Tuning a minibinder against a PEPxxWA-CTERM sorting domain protein

The starting design is a 66-residue minibinder that lays one of its strands alongside a strand of its target, a PEPxxWA-CTERM sorting domain-containing protein from Alphaproteobacteria. Every structure and every effect on binding described here is a computational call, and nothing has been measured.

Target sequence: MFSFAPGLPSPGVGFVVVNAFDTAAGITGSGFQIKTPPSDSEGAPPANSIPSGTPYLSVLGNGSATISFNSPVTAFQFDWGSIDSFNTLKINSTGADPIIVPGSNFTNAADGNQVSPGTNGLFTVWSTAGETFTSINLTTSGNSFEIDNLAVGVPEPATWAMMILGFAGVGATMRRRRSVMALQAA

Starting design: MTEEERKKRKEERKKRKKELLKAIKKWKKEHPEEAKYTRYLPILEGDPLVLVEFEYTGPLPPGFLV

Here is the predicted structure of the unmutated complex.
């Protein structure tokens, strides 16, 4: 279930979670909070978020939360929960106008339903022309805009696999070597 | 960027938008069950050329059909 549609450009990358929203670290702005279940008038966890019961980001009415990527990325994803038509995602990119994505773009209902597959889902964004994204901004005029598990794309699968294999070999050596290794040395 | 380079870029992006919309339409025809709960959108206003996928990945509640 993690393959993208055949015949469309794919992101060409794997995804690594960079913010599970255990704390507010790395988020700028105002009118947002890190919440945990149960749901209340200020938020509900994304119904598609796994494992359930973990903390999530809630941006309250008239709030604004900005998250910058550590370096520009070609793809990102997050669990978008209880999508309301008044939720607005803004995607900033290198050298381009921001992309504005209201909640109504993706669902006919956009009515904040806390359990529907029509209002809760994994939202994946990728560039098909090689441009990169630098940050996202979440705003909303009412309670609330909820997300969890922000992830970013990592290098091409072949390159990523070679880097992982290299790190695994070096990492195993370096872990043992961290008890024994001179930084050395050469 | 020159005005000529900007115009050429705009024409290339219009062509690519049409290609992406055609591919999404073809995919929906060929994969009707998956298209019930997966959406692809080309978001091509401004730059960059962007595709979005939205998909429910959690447990479906009993009786939920898209």
């Amino acid at each position: 279930m993690f393959s993208f549609a055949p015949g469309l450009p794919s992101p060409g990358v794997g995804f690594v979670v960079v913010n599970a929203f255990d704390t507010a670290a790395g988020i700028t702005g105002s009118g947002f909070q890190i919440k945990t279940p149960p749901s209340d008038s200020e938020g509900a966890p994304p119904a598609n978020s796994i494992p359930s019961g973990t903390p999530y980001l809630s941006v309250l009415g008239n709030g604004s939360a900005t998250i910058s990527f550590n370096s520009p990325v070609t793809a990102f994803q997050f669990d978008w929960g209880s999508i309301d038509s008044f939720n607005t995602l803004k995607i900033n990119s290198t050298g381009a106008d921001p992309i504005i994505v209201p909640g109504s773009n993706f669902t006919n209902a956009a009515d904040g339903n806390q359990v529907s597959p029509g209002t809760n889902g994994l939202f994946t964004v990728w560039s098909t022309a090689g441009e990169t994204f630098t940050s996202i901004n979440l705003t909303t005029s009412g309670n609330s805009f909820e997300i969890d598990n922000l992830a970013v794309g990592v290098p091409e699968p072949a390159t990523w696999a070679m880097m992982i294999l290299g790190f695994a070999g070096v990492g195993a050596t370096m872990r043992r070597r961290r008890s024994v290794m001179a930084l050395q040395a050469a | 960027m020159t005005e000529e380079e900007r115009k050429k870029r705009k024409e290339e992006r219009k062509k690519r938008k049409k290609e992406l919309l055609k591919a999404i339409k073809k995919w929906k025809k060929e994969h009707p069950e998956e298209a019930k709960y997966t959406r692809y959108l080309p978001i091509l206003e401004g730059d960059p050329l962007v595709l979005v996928e939205f998909e429910y990945t959690g447990p479906l509640p009993p009786g939920f059909l898209v």

The binder's second strand forms backbone hydrogen bonds with the target from Leu122 to Thr128. Side chains from both binder strands cover a hydrophobic patch that includes the target's Ile99, Val101, Phe106, Phe123 and Phe133. The binder's first helix lies along the target's N-terminal loop, near Ala5, Leu8 and Pro9, and its Arg9 and Arg13 form salt bridges with the target's Glu131. Each mutant is built on the best design so far, the running best, and compared with it.

Do arginine 39 to tyrosine and threonine 57 to aspartate improve complementarity with the target? Arg39, in the binder's first strand, rests against the target's Phe106 and hydrogen-bonds to its backbone, while Thr57, in a loop, touches the target's Leu122. No, predicted binding worsens, and the mutant has no reliable placement on the target. Tyrosine may not reproduce arginine's hydrogen bond, or aspartate may be unwelcome beside a leucine, but the two effects cannot be separated.

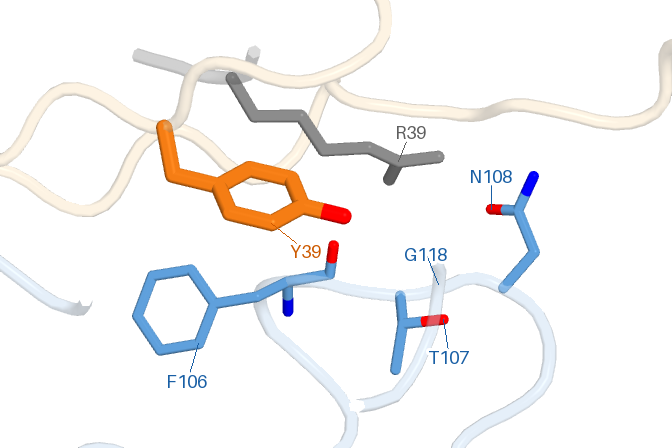
Arginine 39 to tyrosine, laid onto the earlier design's pose near the target's Phe106, Thr107 and Asn108, with the old side chain gray, the new one orange and target residues blue. Throughout, dashed lines are the polar contacts of just the one model drawn; the text counts only contacts that most of the models share.

Do lysine 14 to glutamate and glutamate 55 to lysine strengthen binding? Lys14, in the first helix, has no lasting target contact, and Glu55, in the second strand, pairs through its backbone with the target's Leu122. Yes, predicted binding strengthens, and both edits enter the running best. Glu14 stays clear of the target, Lys55 keeps the backbone pairing, and the binder's Tyr56 loses touch with the target's Ala47. The contacts do not explain the gain, and this mutant alone cannot credit either edit.

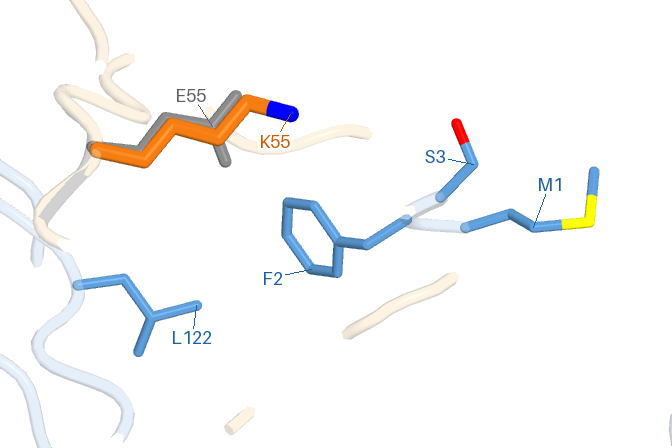
Glutamate 55 to lysine, with the target's Met1, Phe2, Ser3 and Leu122.

Ala23, in the first helix, only grazes the target's Gly7 and Leu8. Does alanine 23 to glutamate gain or lose affinity? It gains predicted affinity and is carried forward. Glu23 grazes the same residues, while the binder's Leu51 picks up contact with the target's Pro9. A small adjustment against the target's loop may help, though the glutamate itself makes no new bond.

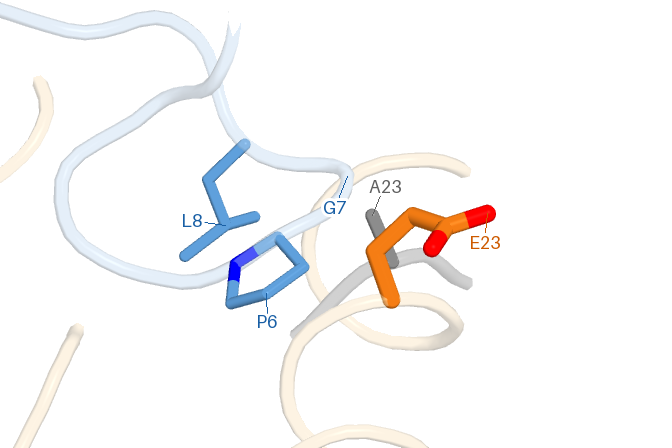
Alanine 23 to glutamate, beside the target's Pro6, Gly7 and Leu8.

Do tyrosine 40 to phenylalanine and leucine 51 to tyrosine improve the fit? Tyr40, in the first strand, lies against the target's Ala5 and Leu8, and Leu51, in the second, against its Leu8, Pro9 and Trp126. No, modelled binding is much worse. Phe40 loses Leu8 and Tyr51 loses Pro9, and the helix residues Leu20 and Ile24 lose the same loop, despite fresh contacts from the binder's Trp27 and Leu44. Together, the edits seem to disturb a closely fitted cluster around the target's N-terminal loop.

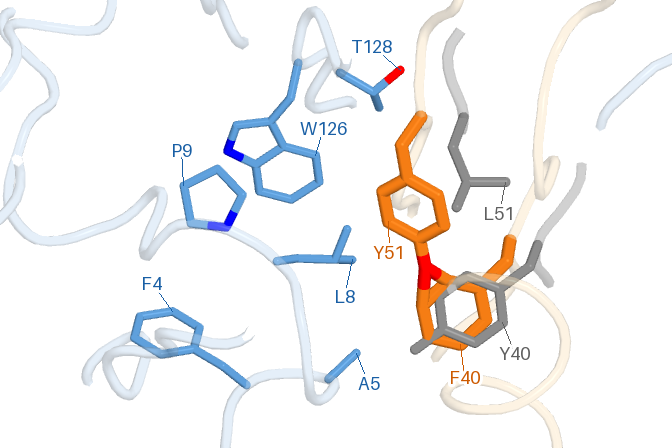
Leucine 51 to tyrosine and tyrosine 40 to phenylalanine, with the target's Ala5, Leu8, Pro9 and Trp126.

Is binding stronger with arginine 39 to lysine and lysine 55 to phenylalanine? Arg39 meets the target's Phe106, and Lys55 pairs with the backbone of its Leu122. No, predicted binding is far weaker, and no dependable pose emerges. Lysine keeps arginine's charge without its flat hydrogen-bonding group, while phenylalanine removes the charge at 55. Either could be responsible.

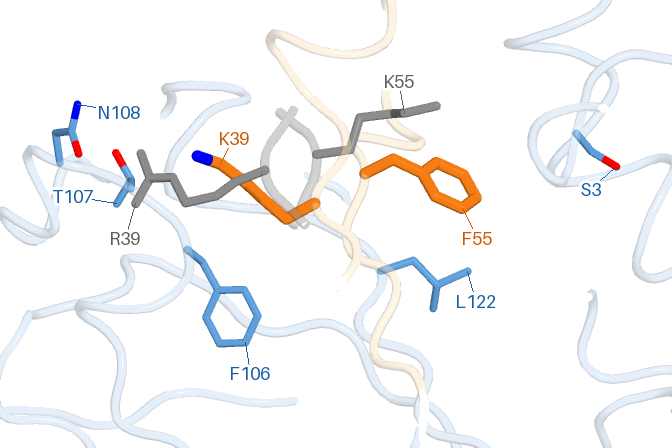
Lysine 55 to phenylalanine and arginine 39 to lysine, with the target's Ser3, Phe106 and Leu122.

Leu21, in the first helix, makes no consistent contact with the target. Does leucine 21 to lysine raise or lower affinity? It lowers predicted affinity. Lys21 is no more involved with the target, so the contacts offer no explanation. Perhaps leucine supports the binder's own fold.

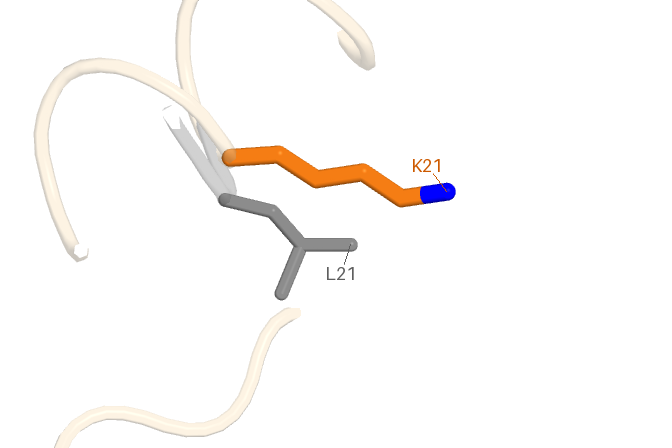
Leucine 21 to lysine, with no target residue close enough to draw.

Does tryptophan 27 to phenylalanine improve complementarity? Trp27 sits in the first helix, against the target's Ala5. No, computed binding worsens sharply. Phe27 still touches Ala5, so no lost partner accounts for the drop. The larger tryptophan ring may fill the space between binder and target more completely.

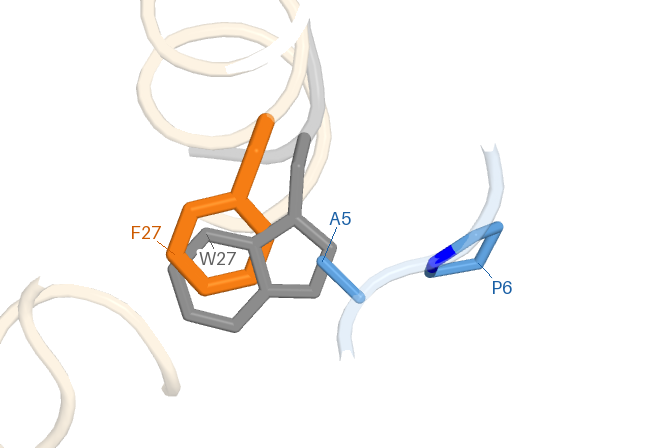
Tryptophan 27 to phenylalanine, beside the target's Ala5 and Pro6.

Does tyrosine 40 to leucine strengthen binding? In the running best, Tyr40 touches the target's Ala5 and Leu8. No, binding is expected to weaken. Leu40 trades both for the target's Phe4, and the binder's Ile24 loses Leu8, although its Thr57 regains Leu122. Phenylalanine here also lost Leu8, which suggests that tyrosine's full length, hydroxyl included, helps seat the target's loop.

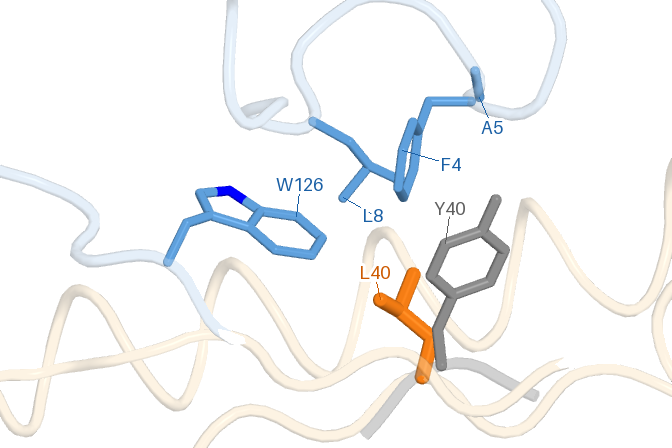
Tyrosine 40 to leucine, with the target's Phe4, Ala5, Leu8 and Trp126.

In the first strand, Leu41 now rests on the target's Asn105 and Ile43 on its Val101. Do leucine 41 to alanine and isoleucine 43 to lysine gain or lose affinity? They lose a great deal of predicted affinity. Ala41 no longer holds a target contact, Lys43 only brushes Asn105, and the binder's Arg39 stops leaning on the target's Phe106. Shrinking one side chain and charging the other probably leaves the hydrophobic patch poorly covered.

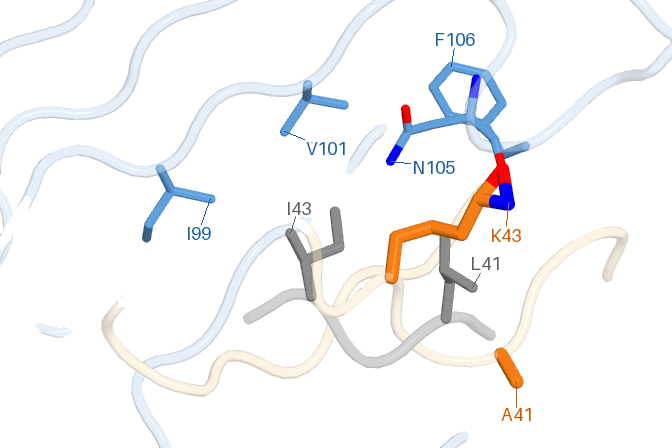
Isoleucine 43 to lysine and leucine 41 to alanine, near the target's Ile99, Val101, Asn105 and Phe106.

Do proline 48 to glutamate and tyrosine 56 to phenylalanine make a better match? At opposite ends of the second strand, Pro48 touches the target's Ala96, Ile99 and Glu131, and Tyr56 its Asn48, Pro117 and Asn120. No, predicted binding is far worse, and the binder's position becomes uncertain. Glutamate could be repelled by Glu131, and phenylalanine lacks a hydroxyl that may suit the asparagines, but neither edit is tested alone.

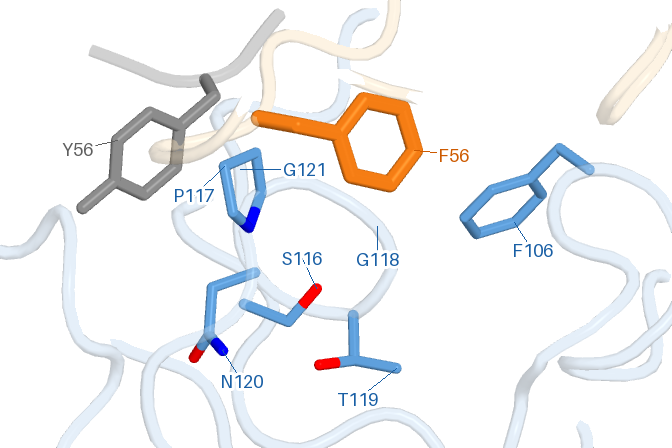
Tyrosine 56 to phenylalanine, laid onto the earlier design's pose near the target's Ser116, Pro117 and Asn120.

Does lysine 55 to glutamate, restoring the starting residue, strengthen binding? Lys55 meets the target through its backbone pairing with Leu122. No, modelled binding is much weaker, with no trustworthy pose. This isolates position 55 and suggests that lysine contributed to the earlier gain. Overall charge may matter, since the binder now also carries Glu14 and Glu23, and the starting design did dock with Glu55. No salt bridge explains the preference.

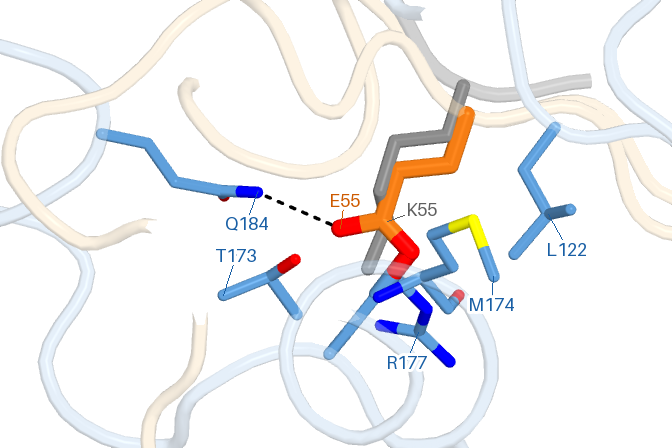
Lysine 55 to glutamate, with the target's Leu122, Thr173, Met174 and Arg177.

Leu51 nestles among the target's Leu8, Pro9 and Trp126 and pairs with the backbone of Trp126. Does leucine 51 to histidine gain or lose affinity? It loses heavily in predicted affinity, and the binder cannot be placed with confidence. A polar ring probably suits this greasy pocket poorly, which also fits the earlier mutant carrying tyrosine here.

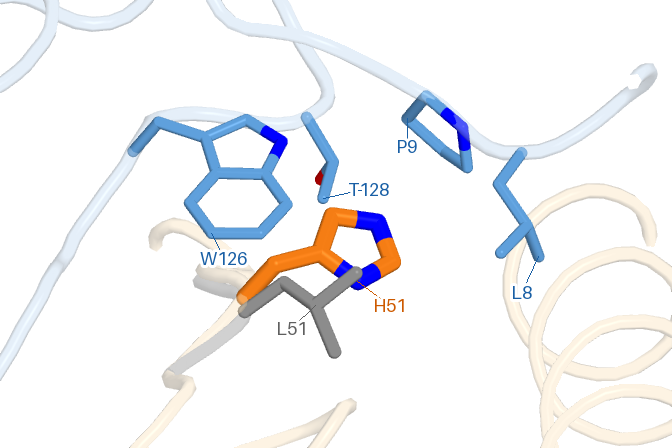
Leucine 51 to histidine, among the target's Leu8, Pro9, Trp126 and Thr128.

Does valine 50 to tyrosine improve complementarity? Val50, in the second strand, touches the target's Ile99, Val125, Trp126 and Phe133. No, computed binding is much worse. Tyr50 gains a hydrogen bond to the target's Ser93 and contact with Ser127 and keeps Ile99 and Phe133, but it gives up Val125 and Trp126. The ring is likely too bulky for a site that compact, strand-favoring valine fills well.

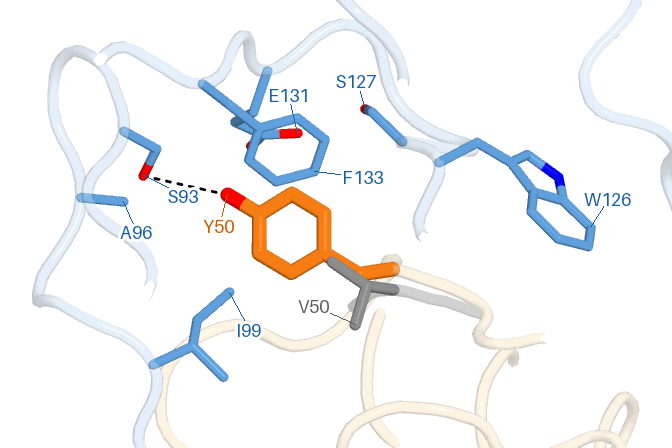
Valine 50 to tyrosine, with the target's Ser93, Ile99, Trp126 and Phe133.

Does glutamate 53 to phenylalanine tighten binding? Glu53, in the second strand, lies against the target's Phe4 and Trp126 and pairs with the backbone of its Thr124. No, predicted binding is far weaker. Phe53 keeps Thr124 and Trp126 but swaps Phe4 for Pro11. The pose shifts, parting the binder's Leu20 from the target's Pro9 and its Tyr40 from Ala5. Even among aromatic neighbors, a rigid ring seems to fit less well than a slender, flexible side chain.

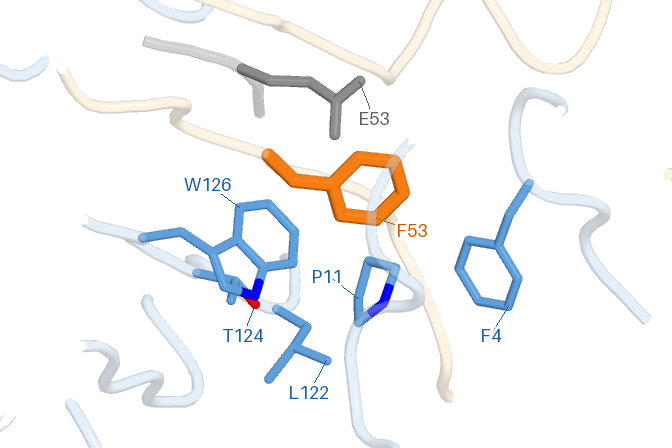
Glutamate 53 to phenylalanine, with the target's Phe4, Pro11, Thr124 and Trp126.

Pro48 begins the second strand, against the target's Ala96, Ile99 and Glu131. Does proline 48 to isoleucine gain or lose affinity? It gains predicted affinity and becomes the running best. Ile48 touches the target's Gly95 and Glu131, while the binder's Glu45 reaches Ile99 and its Val52 reaches Val125. Arg39 leaves the target's Phe106 and hydrogen-bonds to the backbone of Asn105 instead. Isoleucine suits a strand better than proline and, unlike glutamate, brings no charge near Glu131, which may let the strand settle more snugly.

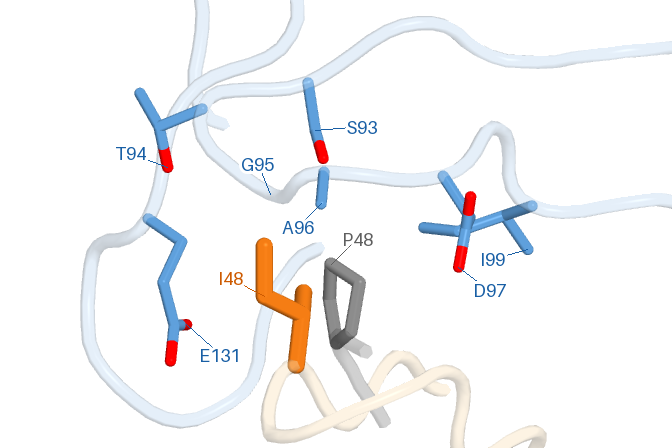
Proline 48 to isoleucine, with the target's Gly95, Ala96, Ile99 and Glu131.

That mutant is the best overall, with a confidently modelled interface and far better predicted binding than the start. It carries lysine 14 to glutamate, alanine 23 to glutamate, proline 48 to isoleucine and glutamate 55 to lysine.

Final design: MTEEERKKRKEEREKRKKELLKEIKKWKKEHPEEAKYTRYLPILEGDILVLVEFKYTGPLPPGFLV

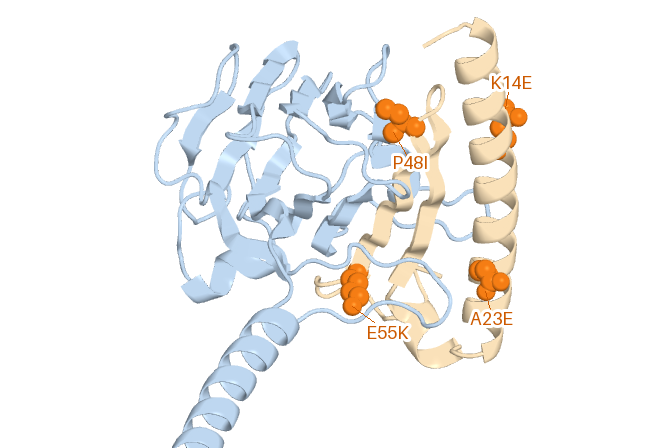
The whole final complex, with the target pale blue, the binder pale orange and side chains that differ from the start as orange spheres.

The predictions favor a binder that pairs a strand with the target from Leu122 to Thr128 and fits its side chains closely. On that strand they prefer isoleucine at 48, compact valine at 50, nonpolar leucine at 51, flexible glutamate at 53 and lysine at 55. The binder's Val52 and Phe54, never varied, cover the target's Phe106 and Phe123. The target's N-terminal loop is best served by the large rings of Trp27 and Tyr40, alongside Leu20 and Ile24, with glutamate preferred to alanine at 23. The binder's Arg9 and Arg13 keep their salt bridges to Glu131. Arg39, Leu41, Ile43 and Tyr56 also look worth keeping, though they were only changed in paired edits.

The predictions argue against rings at binder positions 50, 51 and 53, smaller side chains at 27 and 40, and a return to glutamate at 55. They also disfavor lysine in place of Leu21, even though that position lies away from the target.